# Reshaping a minibinder for a Streptomyces DUF4913 protein

The target is a DUF4913 domain-containing protein from an unclassified Streptomyces, possibly a single domain of it.

Target sequence: MEGPAYAQTLRQLTLWTHHVLLPVYGREVTSTAPWCSRWWEHPEAVAQLHGLWLAWGDLTGPGSGMAGPANWHRDYLGPVMNSLRDPMGPFAGCKPGGHRAKEVPPVDAKDPFGPPPGPPPA

Starting 71-residue minibinder: MEMLREMLRSLGLSEREVEERVSEMERVAKEDPELYRFLMKEMEEAGDSPEKREEFRMILSVILRYWRRSQ

Predicted complex (target, then binder):
Amino acid sequence: MEGPAYAQTLRQLTLWTHHVLLPVYGREVTSTAPWCSRWWEHPEAVAQLHGLWLAWGDLTGPGSGMAGPANWHRDYLGPVMNSLRDPMGPFAGCKPGGHRAKEVPPVDAKDPFGPPPGPPPA
Amino acid sequence: MEMLREMLRSLGLSEREVEERVSEMERVAKEDPELYRFLMKEMEEAGDSPEKREEFRMILSVILRYWRRSQ
Repeated sequence: MEGPAYAQTLRQLTLWTHHVLLPVYGREVTSTAPWCSRWWEHPEAVAQLHGLWLAWGDLTGPGSGMAGPANWHRDYLGPVMNSLRDPMGPFAGCKPGGHRAKEVPPVDAKDPFGPPPGPPPA
Repeated sequence: MEMLREMLRSLGLSEREVEERVSEMERVAKEDPELYRFLMKEMEEAGDSPEKREEFRMILSVILRYWRRSQ
């Protein structure tokens, strides 16, 4: 296996998403069921798709039980696609040709138990 | 890099888009030679097939996005 492990993983995930997931399970993109054409620009989507793809290999590959594909559809495909296409999900605000990056929620770096603030203004 | 330019032009990318990808690959070549070799091998294996070239373009976009975030 050549190249960095993460690059190999991303290559395989990309090919699977393009050749299996979207052609078979992709649906019309709407504002109430969004899908970003630049899905890789959404780390949450990448993480969820990565897990979905791993479950695919486990449940539909050689050596899986005969119920594996049904379990994958019920337990992983349905919930993951519902989450990704949720109007408030990771693709919210994206439209065809119009990726919108989200802002990360702020984290307060200041210790709430730090020194007291200065005197109040007069 | 001429080979990458030709491939991306064959897929219909604008000259601006082509040069953005080439510039990024030049940075990869300097900063991450192992990744560079992997991507150049993928490009070579795509050859003249339009389907394989489109697959390479998509793979490139995904991997470079991750690489930029790891900087």

Every structure and binding effect here is a model's prediction, with nothing measured.

The binder rests on its third and fourth helices. On helix 3, E34, L35 and F38 cover the start of the target's first helix, while K41 and E42 form salt bridges with target E2 and R11. Helix 4 lays I59, V62, I63 and Y66 along a stretch including target L10, T14 and L15. Binder E55 hydrogen-bonds to target H19, and binder R65 pairs with target E41.

Each variant changes the binder and is compared with the current lead, initially this design.

## F38L/E42N/E55S/Y66F

Q: Briefly: F38L/E42N/E55S/Y66F and binding?

A: Predicted to impair it severely, leaving no reliable pose. Binder F38 loses its ring beside target A7, Q8 and R11, and N42 lacks the charge to pair with R11. S55 may be too short to reach target H19, and Y66F removes a hydroxyl. The blame cannot be divided.

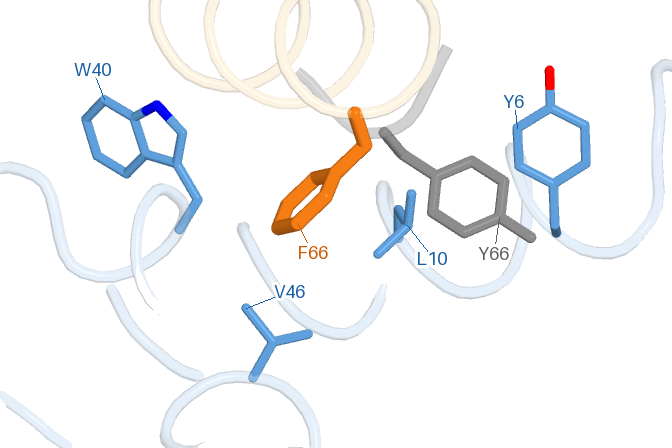
Y66F overlaid on the earlier pose near target Y6, L10, W40 and V46, with old side chains gray, new ones orange and target residues blue. These views use one predicted model apiece and draw its polar contacts as dashes; the text follows the consensus of the predictions, so the two can differ.

## D32A/E34S/E55Q/I59S

Q: In which direction does D32A/E34S/E55Q/I59S push binding?

A: Steeply downward in the prediction, with no dependable placement. Binder I59 lies against target R11, T14 and L15, which a small polar serine would cover poorly. That is a plausible cause, though three acidic side chains disappear too.

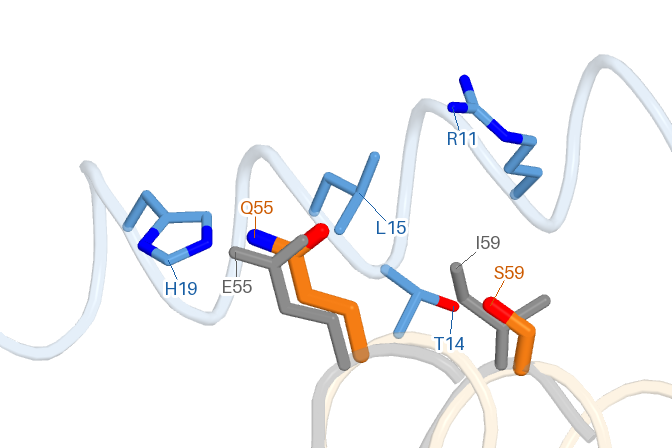
I59S and E55Q overlaid on the earlier pose, with target R11, T14, L15 and H19.

## D32H

Q: If D32H were adopted, would it be worth keeping for binding purposes?

A: No, predicted binding declines sharply. This binder loop residue goes from grazing target Y6 to grazing G3 and P4. Binder E34 and F38 lose target G3, and L35 loses P4, suggesting that histidine nudges helix 3 out of place.

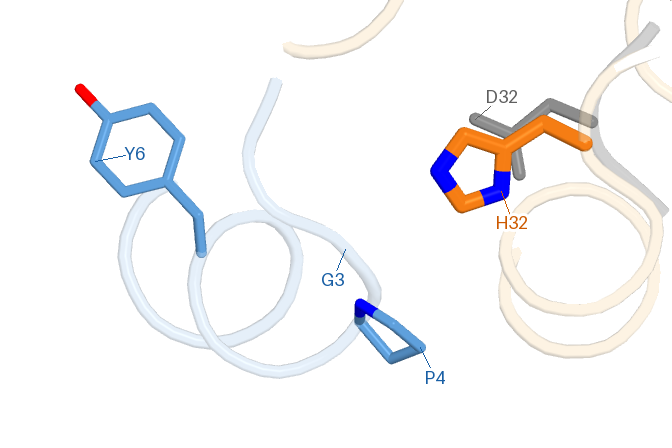
D32H with target G3, P4 and Y6.

## E34A/F38I/E55D/R69K

Q: Briefly: E34A/F38I/E55D/R69K and binding?

A: Impairs it, by prediction. Binder A34 only brushes target G3 and P4, I38 meets just P4, and K69 lets go of target P43. D55 retains the contacts with target L15 and H19, so the loss more likely lies elsewhere, perhaps in giving up F38's broad coverage.

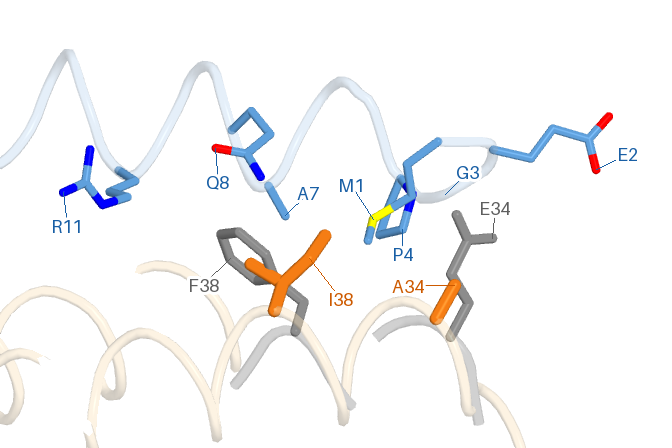
F38I and E34A with target M1, E2, G3, P4, A7, Q8 and R11.

## V22A

Q: In which direction does V22A push binding?

A: Far downward, as modelled. Neither side chain at this helix 2 position steadily touches the target. Yet helix 3 loses contacts with target G3 and P4, while binder M58 and Y66 gain contacts around target W40. Valine may brace the binder's fold, but the contacts alone do not explain so large a drop.

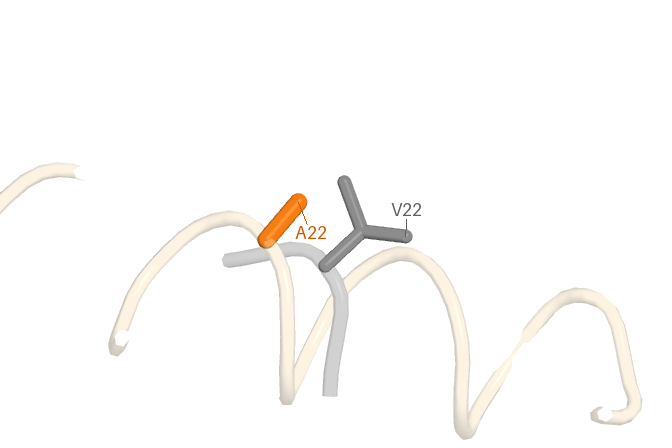
V22A, with no target residue near enough to draw.

## R21F/R37E/V62I/R65M

Q: Would R21F/R37E/V62I/R65M be worth keeping for binding purposes?

A: No, computed binding falls steeply and the pose becomes uncertain. Binder V62 sits among target L10, T14, W39 and W40, where an extra methyl may crowd. M65 cannot form the salt bridge to target E41. Binder R21 and R37 have no lasting target contacts to lose.

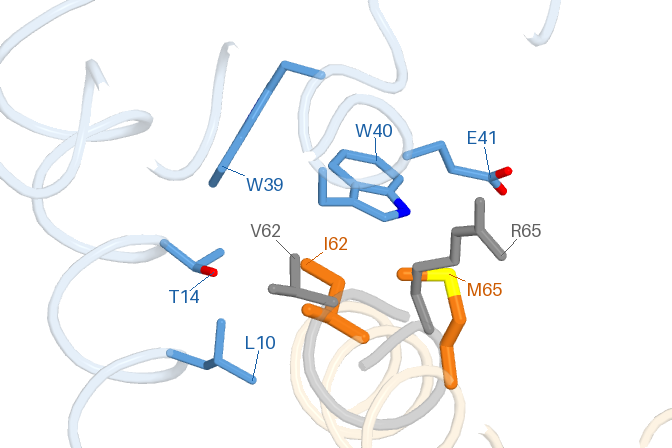
V62I and R65M with target L10, T14, W39, W40 and E41.

## E34V/F38W/E55P/R65V

Q: Briefly: E34V/F38W/E55P/R65V and binding?

A: Expected to impair it greatly, with no settled arrangement. Tryptophan may be too large for binder F38's place beside target A7 and Q8. Proline cannot reproduce E55's hydrogen bond to target H19 and may distort helix 4. The two valines confound either explanation.

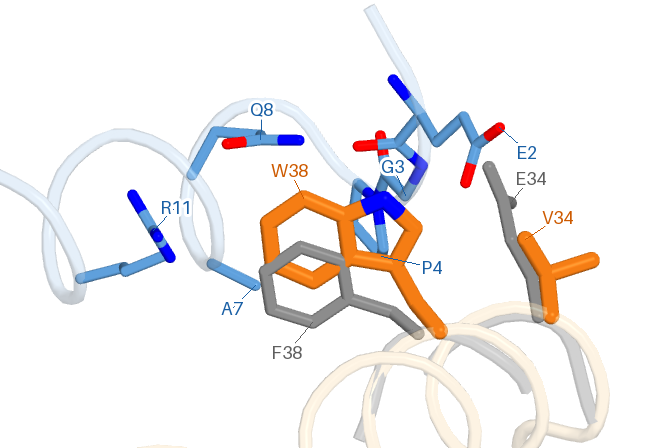
F38W and E34V overlaid on the earlier pose, with target E2, G3, P4, A7, Q8 and R11.

## E55Q/M58H/Y66F/R69S

Q: In which direction does E55Q/M58H/Y66F/R69S push binding?

A: Sharply downward in the model, which cannot place the binder reliably. Histidine replaces the flexible methionine against target H18, and S69 is probably too short for target P43. Even the conservative E55Q and Y66F cannot be assumed harmless.

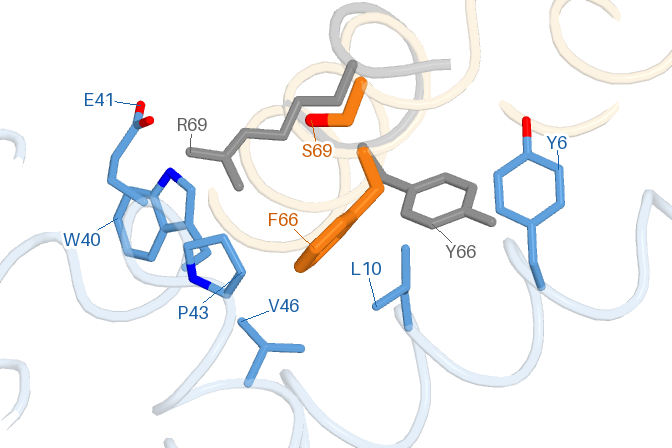
Y66F and R69S overlaid on the earlier pose, with target Y6, L10, W40, E41, P43 and V46.

## K41E/V62A/I63G/R65N

Q: Would K41E/V62A/I63G/R65N be worth adopting?

A: No, predicted binding drops heavily and no convincing pose emerges. V62A and I63G strip hydrophobic bulk from around target L10, and glycine tends to weaken helices. K41E puts a like charge near target E2, while R65N removes the partner of target E41.

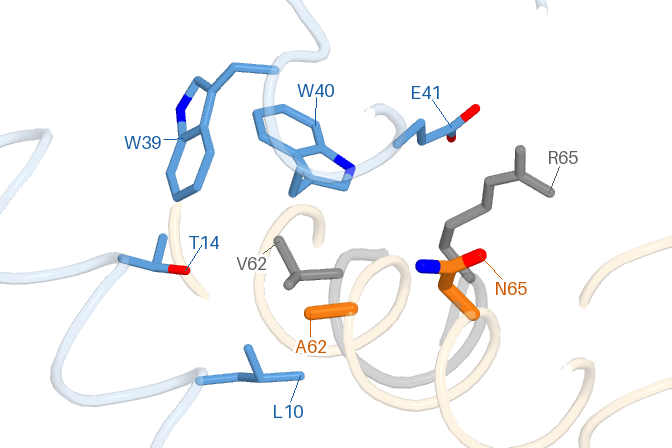
V62A and R65N with target L10, T14, W39, W40 and E41.

## S10E/S61A/V62I/I63G

Q: Briefly: S10E/S61A/V62I/I63G and binding?

A: Impairs it badly in the computation, leaving the pose unresolved. Glycine offers nothing to replace binder I63 against target A7 and L10, and a larger neighbour at 62 apparently cannot compensate. S61A alters a contact with target W40, while binder S10 lies outside the interface.

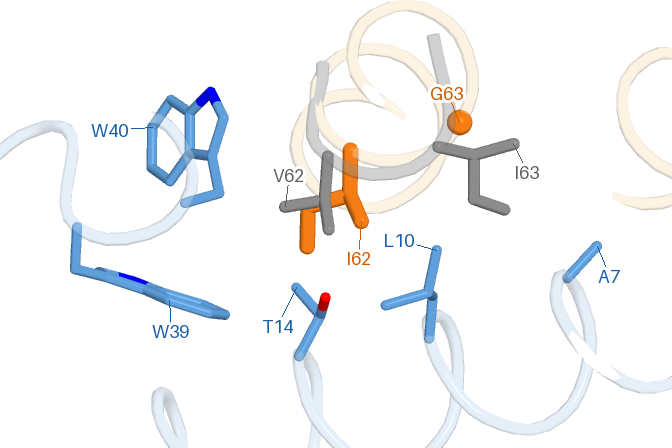
V62I and I63G overlaid on the earlier pose, with target A7, L10, T14, W39 and W40.

## L35I/V62M/I63W/R69V

Q: In which direction does L35I/V62M/I63W/R69V push binding?

A: Strongly downward, by prediction, with no trustworthy pose. Binder positions 62 and 63 stay hydrophobic but grow, possibly overfilling the space around target L10. The other changes reshape residues touching target P4 and P43.

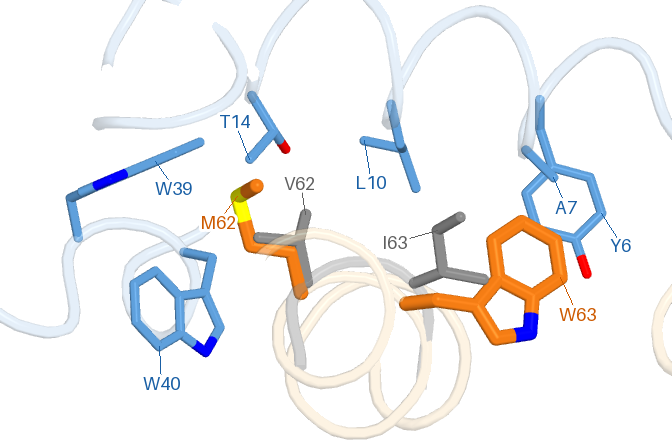
V62M and I63W overlaid on the earlier pose, with target Y6, A7, L10, T14, W39 and W40.

## D32N/E42D/E55Y/R65Q

Q: If D32N/E42D/E55Y/R65Q were adopted, would it be worth keeping?

A: No, modelled binding is much poorer and the placement doubtful. Binder D42 keeps its charge but may fall short of target R11. Y55 brings a bulky ring toward target L15 and H19, and Q65 cannot form a salt bridge. No single culprit is isolated.

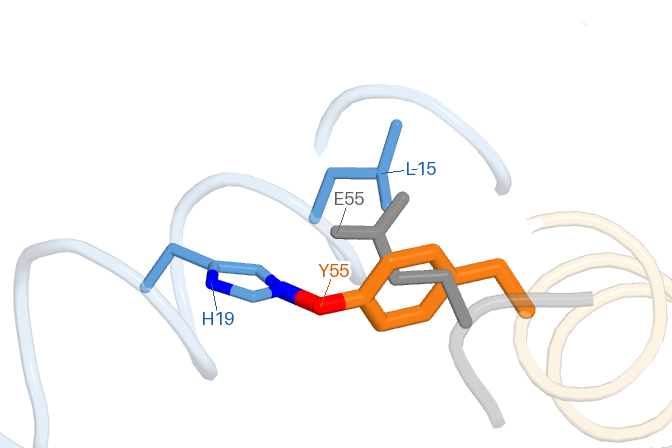
E55Y with target L15 and H19.

## E34W/K41E/E42F/V62A

Q: Briefly: E34W/K41E/E42F/V62A and binding?

A: Predicted to impair it greatly, without a credible pose. Helix 3 loses the charges that pair with target E2 and R11 and gains a large ring near target G3 and P4. Alanine at binder position 62 also offers less hydrophobic surface.

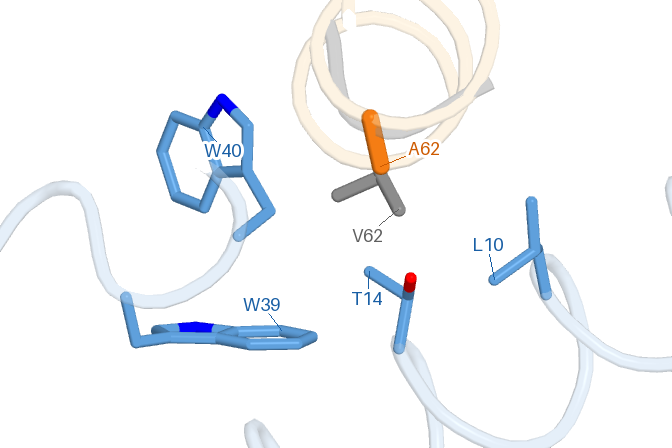
V62A overlaid on the earlier pose, with target L10, T14, W39 and W40.

## I59R

Q: In which direction does I59R push binding?

A: Far downward in the prediction, and this change alone unsettles the pose. Binder I59 fits against target R11, T14 and L15. Arginine puts a long, positive side chain beside the target's own arginine, so repulsion and lost packing are both likely.

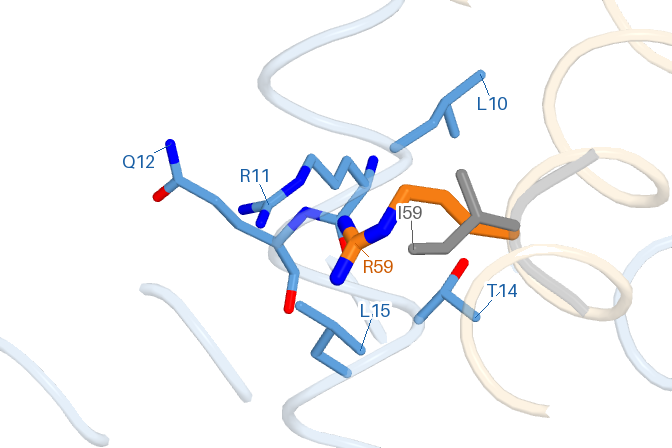
I59R overlaid on the earlier pose, with target L10, R11, Q12, T14 and L15.

## R65L

Q: Would R65L be worth keeping for binding purposes?

A: Yes, predicted binding improves, and this variant becomes the current lead. Binder position 65 trades target W40 and the E41 salt bridge for nonpolar target P43 and V46, which seem to suit leucine. Methionine and valine here came with other changes, so those results do not contradict this reading.

The wider interface also shifts. Binder R21 now pairs with target E41, binder E17 pairs with target R38, and binder D32 hydrogen-bonds to target Y6. Binder V62 leaves target T14, W39 and W40. The gain may owe something to this rearrangement.

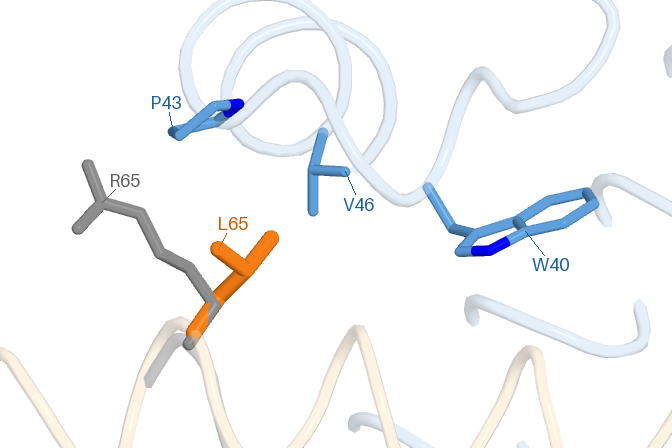
R65L with the old binder overlaid on the new pose, beside target W40, P43 and V46.

## R21F/E31N/V62I/I63L

Q: Briefly: R21F/E31N/V62I/I63L and binding?

A: Computed to impair it severely, with no reliable placement, so R65L remains the current lead. R21F removes the new salt bridge to target E41. V62I and I63L reshape the surface against target A7, L10 and V46, where fit may matter as much as hydrophobicity. Binder E31 has no steady target partner.

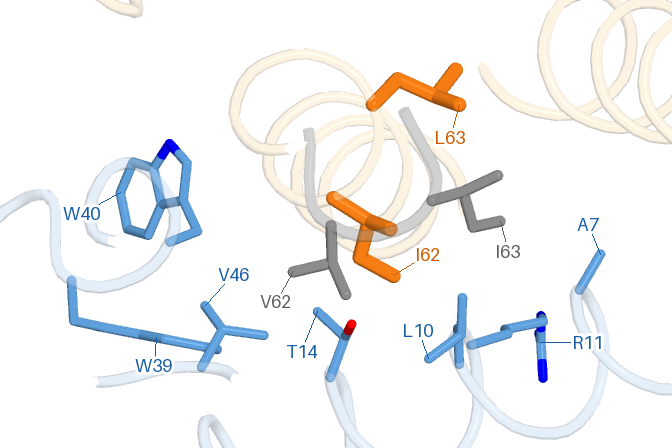
V62I and I63L overlaid on the earlier pose, with target A7, L10, R11, T14, W39, W40 and V46.

## R57N/S61N/L65I/R69M

Q: In which direction does R57N/S61N/L65I/R69M push binding?

A: Upward, as predicted, making this the current lead. R57N removes a positive charge near target R38, plausibly easing repulsion, though it now only skims target W40. Binder N61 keeps contact with W40, I65 retains target P43 and V46, and M69 has no steady partner. Binder R21 loses its salt bridge, and F38 loses target P4. No one change can claim the gain.

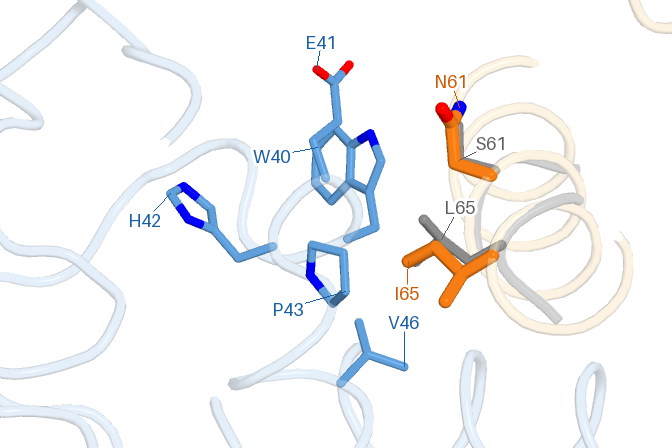
L65I and S61N with target W40, E41, H42, P43 and V46.

## The resulting design

The best design carries R57N/S61N/R65I/R69M. Its predicted binding is far better than the starting design's, and its interface is modelled with confidence.

Final sequence: MEMLREMLRSLGLSEREVEERVSEMERVAKEDPELYRFLMKEMEEAGDSPEKREEFNMILNVILIYWRMSQ

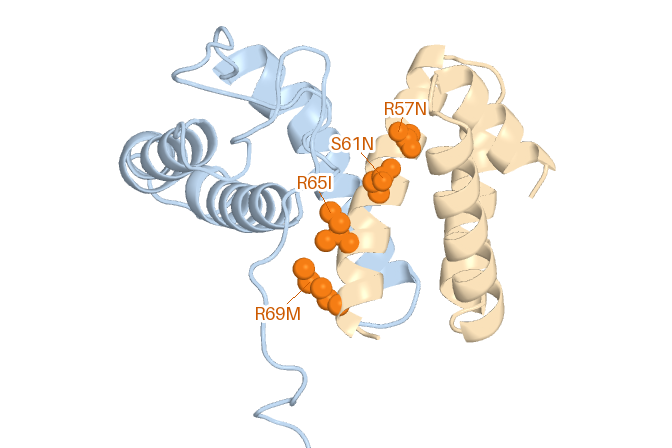
The final complex, with the target pale blue, the binder pale orange and side chains differing from the start as orange spheres.

## What this target wants

The predictions favor a closely fitted hydrophobic face on binder helix 4: I59 against target R11, T14 and L15, V62 and I63 around target L10, and leucine or isoleucine at 65 against target P43 and V46. Single changes support the roles of 59 and 65, while the evidence for 62 and 63 comes from combinations.

Around this core, the favored design keeps binder F38's ring over target A7, Q8 and R11, and binder Y66 hydrogen-bonded to target H50. Binder M58 and N61 flank target W40. Acidic binder residues E17, E42 and E55 meet target R38, R11 and H19, respectively.

The predictions disfavor arginine at binder position 59 and, less certainly, a positive charge at 57 or resizing 38, 62 and 63. They also warn against V22A and D32H: residues with little or no target contact can still matter.